The target is phosphopantetheine adenylyltransferase from Eubacteriales.

Target sequence: MKIGIYPGSFAPITKGHMDIILRASKLVDKLIIALLYNPAKTDMQFSVEDRLHMMHLATSDIGNVIVDSHSGLLVEYIQNKNIDLIIKGIRNSTDFEYEAQMAVINKKLHGNIETIFLLSSPEYTLLSSSVVRELIHFGGNIEEFVPKQIITTLHSLQKY

Starting minibinder sequence: SEEELRKEYYRIFKEALKEGEITFKKDLKEEEVKEMLENAKVKKVDDLTDDDLEEIALAEEIFVETYDGKKYYIAYGDDGSILAVQLN

Here is the predicted structure of the unmutated complex.
């Protein structure tokens, strides 16, 4: 049984994340999409609870995807779990250089873990959660950048 | 233990920063880097606390940039916070 983990902040989950999730879910028997967060940070635009809710909504029809959260480091989360693969999306060469360094550290600490890199589809190479948050701030249209399942939720959070 | 694992992670990461093993950089305009640094908590590697290291580890985005002859490892958080580590 191959278990993969796709870690991130998902603030919010985007179509760029979904591109990676859908492709990674076909490579493993179970895919954990793990929200990693710092509990000391309280001034976030989207709470951990709201982010988890939107992650559930976006992935509800993918049978082998599990949503989870952890307050702390990825290496802490994977300790004592039977996780085989770390999945990372890369949009450009700078992402790869950073993620390759992190993969070396993770393997040094957990010698049986491997990291797989998936290239972002061309339409998502400039897409990030921060771009979505900026569009929301300026009243821009987000429908092309986020899963349709979370649009109503994002609009309701925006009105606060 | 999780505390021992976290300390070992931090030890390895600080060593990588000091040795210059993290050498990639992003092509940001000088004005963008200046703005990031003006809004950042700026520290040297030896002044990083465990809380700082956790902030870096959980950063939404990382930049490695040069400004005014100094090299910075910049962690941008999902709450808009910026921690810049001066490497030289």

All structures and binding outcomes here are computed predictions, not laboratory measurements.

Q: Does changing the binder's glutamate 54 to phenylalanine impair predicted binding?

A: No, predicted binding improves greatly, and this becomes the working design. In helix 3, Glu54 only grazes target Asn38 and Gly72, whereas Phe54 rests against both, plus Pro39 and Leu73. A nonpolar side chain probably suits this uncharged patch better than a carboxylate, which is costly to bury.

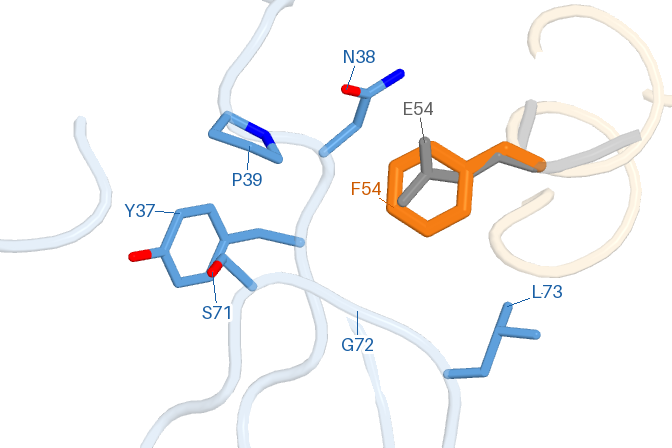
Glutamate 54 to phenylalanine, with the old side chain gray, the new one orange, and target residues including Asn38, Pro39, Gly72 and Leu73 blue. Each close-up shows one of several predicted models, with close polar atoms joined by dashes; the discussion ignores those that don't recur across predictions.

Q: Is the alanine 16 to methionine variant predicted to bind worse than the working design?

A: No, it is predicted to bind better, and is kept. Ala16, in helix 1, has no lasting target contact. The longer, flexible methionine reaches target Tyr98, Gln101 and Ile105, apparently filling space between the two helices.

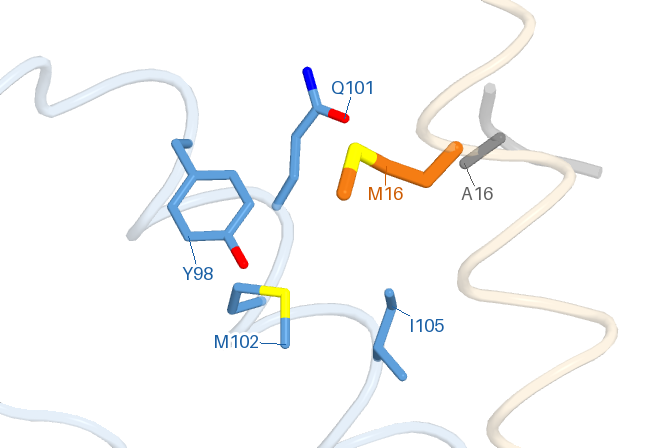
Alanine 16 to methionine, beside target Tyr98, Gln101, Met102 and Ile105.

Q: Do isoleucine 12 to leucine and isoleucine 22 to phenylalanine make a better binder?

A: Yes, in the model, and both carry forward. In helix 1, Leu12 retains target Ile105 and Leu109 and adds Lys108. Loop residue 22 moves from target Tyr98 to Gln101. Closer packing along this target helix may explain the gain, though neither substitution can take sole credit.

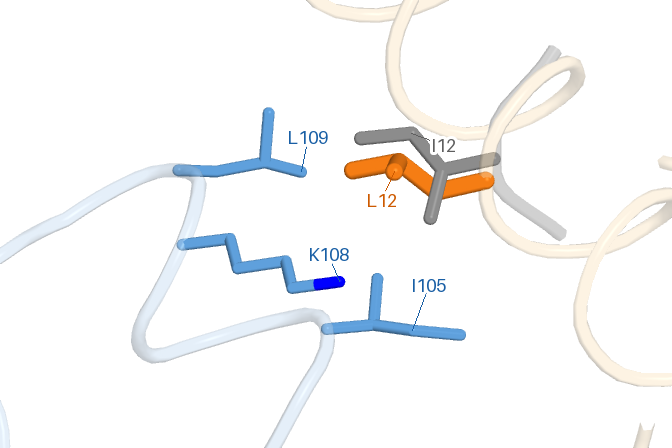
Isoleucine 12 to leucine, with target Ile105, Lys108 and Leu109.

Q: Quick question: do phenylalanine 22 to tyrosine and glutamate 55 to aspartate improve binding?

A: No, predicted binding stays about the same, so the working design stands. Tyr22 adds a hydrogen bond to target Gln101. Asp55, in helix 3, preserves the salt bridge to target Lys41 and hydrogen-bonds to Asn38. Such bonds may gain little because they replace bonds to water.

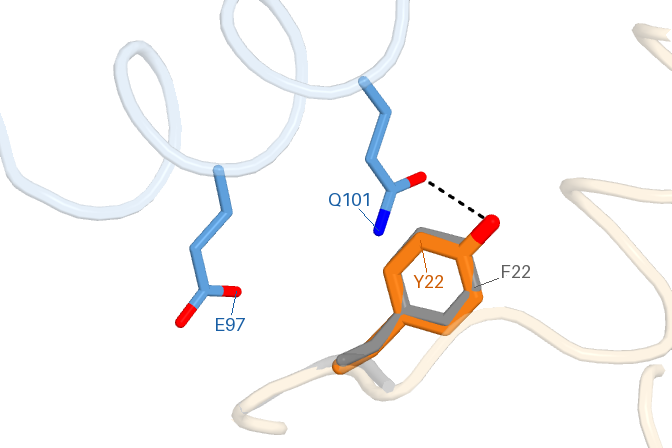
Phenylalanine 22 to tyrosine, near target Glu97 and Gln101.

Q: Do leucine 58 to alanine and glutamate 60 to glutamine impair binding?

A: Yes, modelled binding is impaired, and both are dropped. Shortening Leu58 in helix 3 removes its packing against target Leu36, Tyr37 and Asn38. In strand 2, Gln60 replaces a salt bridge to target Arg133 with hydrogen bonds to Ser130 and Arg133. Lost hydrophobic packing is a plausible cause, but the two effects are not separated.

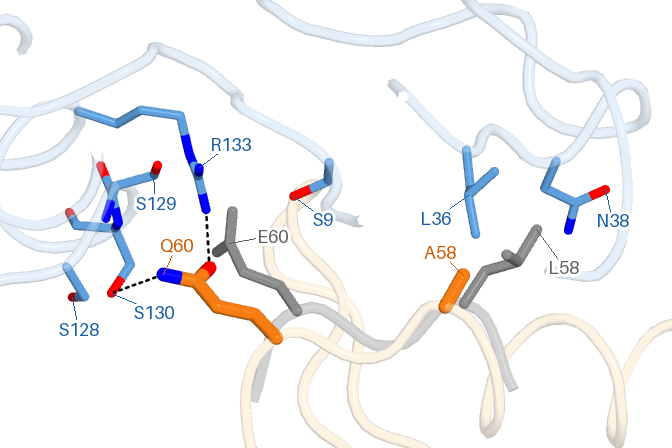
Leucine 58 to alanine and glutamate 60 to glutamine, with target Leu36, Asn38, Ser130 and Arg133.

Q: Is the glutamate 21 to serine variant worse at binding than the working design?

A: No, their predictions are comparable, and Glu21 stays. Either loop residue only brushes target Gln101, so this side chain seems to contribute little.

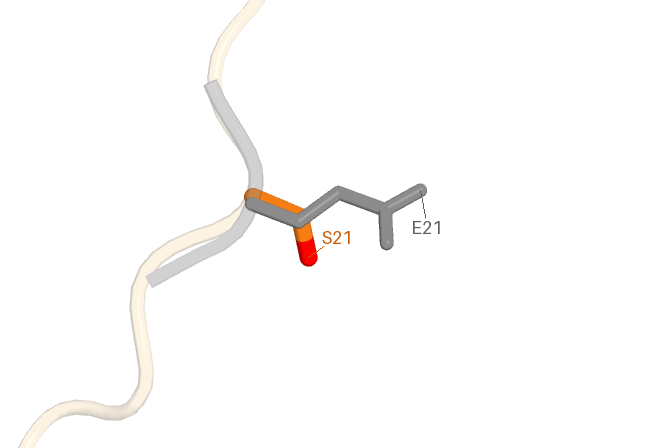
Glutamate 21 to serine, with no target residue near enough to draw.

Q: Does arginine 6 to asparagine make this a better binder?

A: No, computed binding is much the same, and Arg6 remains. In helix 1, asparagine still lies against target Leu73 and trades the salt bridge with Glu76 for a hydrogen bond. A neutral polar partner appears sufficient.

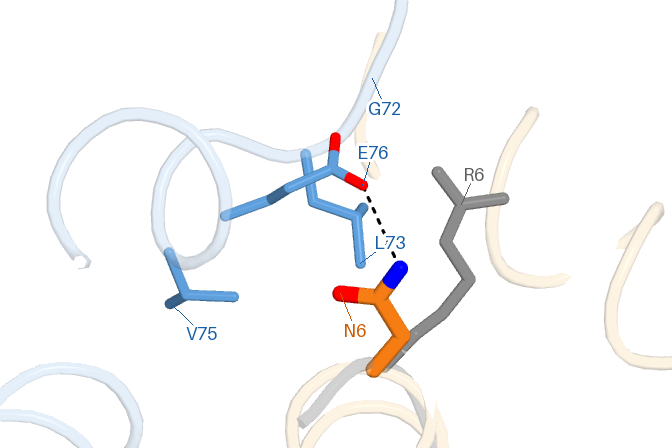
Arginine 6 to asparagine, beside target Leu73 and Glu76.

Q: Do leucine 12 to valine and glutamate 60 to lysine help the binder hold the target?

A: No, this design is predicted to bind worse and is set aside. The shorter Val12 keeps target Ile105 and Lys108 but loses Leu109. Lys60 forfeits the salt bridge to target Arg133 and finds no stable partner. Reduced packing, repulsion between positive charges, or both could be responsible.

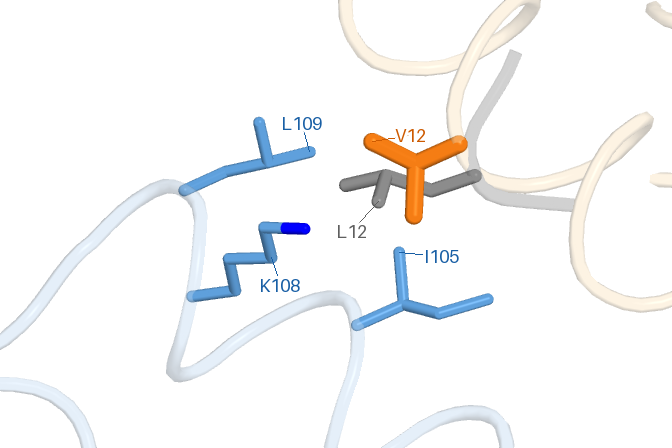
Leucine 12 to valine, with target Ile105, Lys108 and Leu109.

Q: Do phenylalanine 13 to tryptophan and aspartate 79 to glutamine impair binding?

A: Yes, predicted binding falls, and neither is kept. In helix 1, Trp13 touches target Met102 and Ile105, as phenylalanine does. The binder's loop residue 79 gives up its salt bridge to target Lys41 and lies against Met44. The bulkier ring or the missing charge may be costly, but the contacts do not settle which.

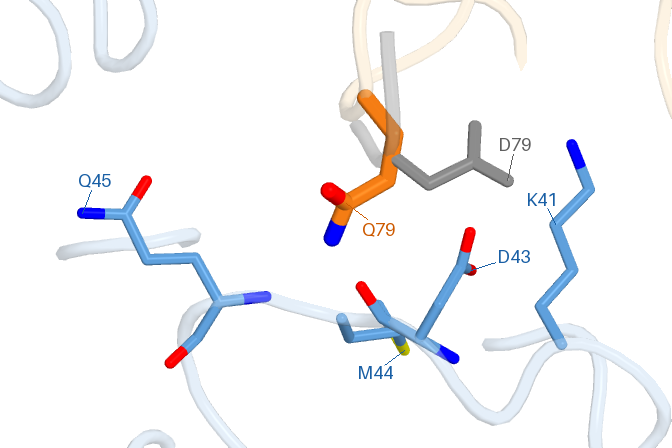
Aspartate 79 to glutamine, near target Lys41, Asp43 and Met44.

Q: Is the design with phenylalanine 22 to tyrosine and glutamate 61 to threonine worse than the working design?

A: No, modelled binding is comparable, and nothing is carried forward. Tyr22 here only skims target Glu97 and Gln101, while Thr61, in strand 2, loses the salt bridge to target Arg91. That bridge therefore looks dispensable.

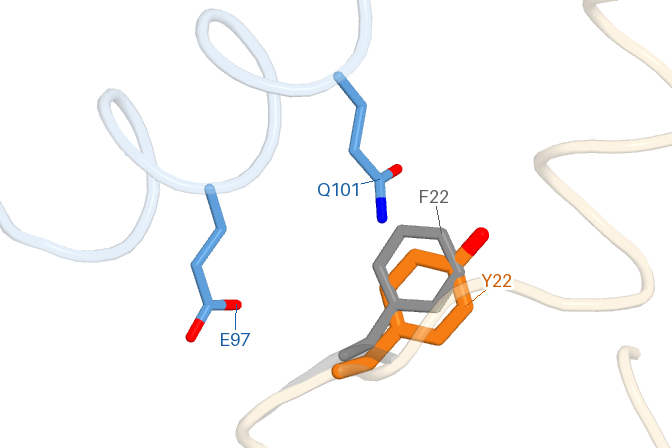
Phenylalanine 22 to tyrosine, alongside target Glu97 and Gln101.

Q: Does tyrosine 9 to arginine make a better binder?

A: No, the prediction is essentially unchanged, and Tyr9 stays. From helix 1, tyrosine touches target Leu73, Val75, Met102, Ile105 and Leu109, of which arginine retains Val75 and Leu109. Binder Tyr10 picks up target Leu73 and may compensate, though the contacts do not fully explain this tolerance.

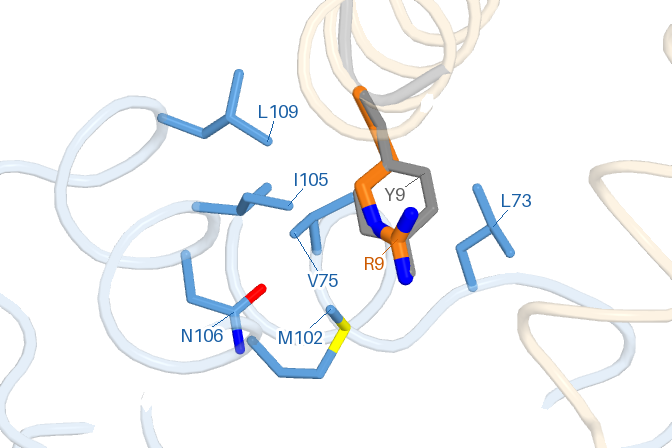
Tyrosine 9 to arginine, among target Leu73, Val75, Met102, Ile105 and Leu109.

Q: Quick question: does phenylalanine 54 to leucine strengthen binding?

A: No, expected binding stays about level, so Phe54 remains. Leucine loses target Pro39 but still covers Asn38, Gly72 and Leu73. This suggests that the patch needs hydrophobic bulk, with or without a ring.

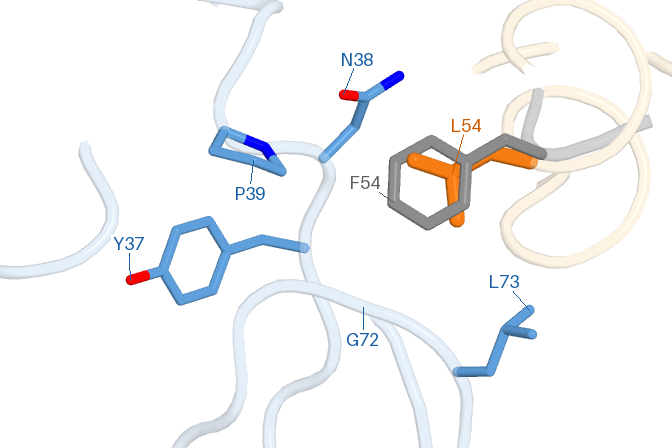
Phenylalanine 54 to leucine, with target Asn38, Pro39, Gly72 and Leu73.

Q: Do valine 64 to tyrosine and aspartate 79 to glutamate impair binding?

A: No, predicted binding is left about where it is, and the working design stands. In strand 2, Tyr64 reaches target Thr94, where valine makes no regular contact. Glu79 keeps its charge but loses the bridge to target Lys41 and merely grazes Asp43. The effects may cancel, or both may be small.

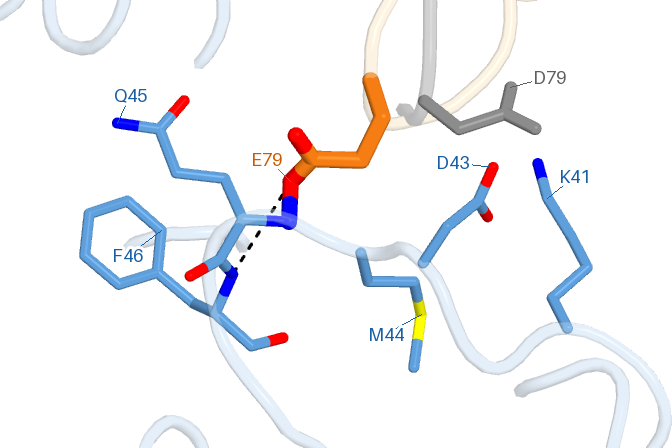
Aspartate 79 to glutamate, near target Lys41, Asp43 and Met44.

Q: Is the glutamate 60 to alanine variant worse at binding than the working design?

A: No, they are comparable in the model, and Glu60 stays. Alanine loses the salt bridge to target Arg133, but binder Asp78 takes it over and hydrogen-bonds to target Ser9. The earlier setbacks involving position 60 thus more likely reflect shortening Leu58 or Leu12, or introducing glutamine or lysine, than losing glutamate itself.

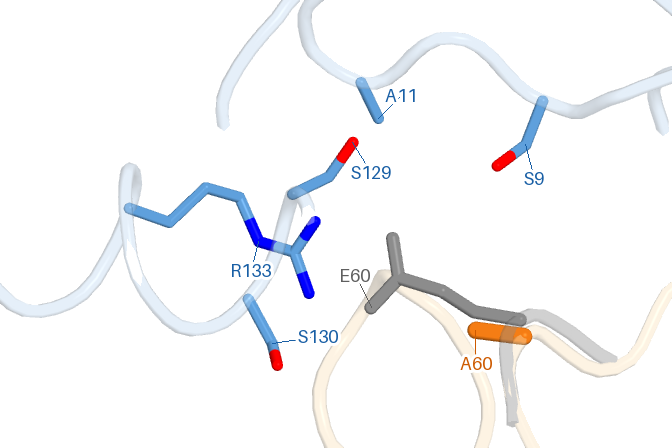
Glutamate 60 to alanine, beside target Ser9, Ser130 and Arg133.

Q: Do glutamate 61 to valine and tyrosine 73 to leucine make a better binder?

A: Yes, predicted binding improves, and both are kept. Val61 exchanges the salt bridge to target Arg91 for packing against target Tyr98, which binder Phe13 and Met16 also now contact. Binder residue 73, in strand 3, hardly touches that ring before or after. A more hydrophobic enclosure for Tyr98 is a likely reason, although neither substitution is tested alone.

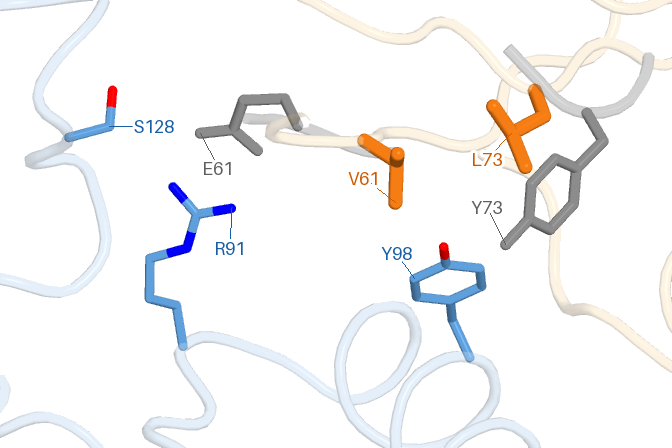
Glutamate 61 to valine and tyrosine 73 to leucine, with target Arg91, Tyr98 and Ser128.

This design is the best overall and is predicted to bind far better than the start, with a confidently modelled interface. It carries Leu12, Met16, Phe22, Phe54, Val61 and Leu73.

Final sequence: SEEELRKEYYRLFKEMLKEGEFTFKKDLKEEEVKEMLENAKVKKVDDLTDDDLFEIALAEVIFVETYDGKKYLIAYGDDGSILAVQLN

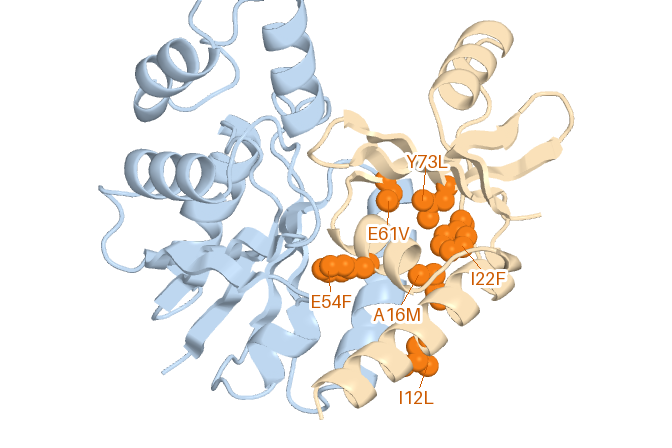
The final complex, with the target pale blue, the binder pale orange, and side chains that differ from the start as orange spheres.

The predictions favor hydrophobic coverage of two target surfaces. The first, formed by Leu36 to Pro39 with Gly72 and Leu73, calls for phenylalanine or leucine at binder position 54 and probably leucine at 58. The second, the helix face from Tyr98 to Leu109, suits methionine at binder position 16. Paired substitutions also support leucine at 12, phenylalanine at 13, an aromatic residue at 22, and valine at 61 together with leucine at 73.

Polar contacts look more negotiable. Acidic binder residues at 55, 78 and 79 complement target Lys41 and Arg51, but the salt bridges from binder positions 6, 60 and 61 can be lost without a clear predicted penalty, and extra hydrogen bonds bring no evident gain. The predictions argue against glutamate at 54 and, less certainly, against shortening 12 or 58, placing lysine at 60, or combining tryptophan at 13 with glutamine at 79.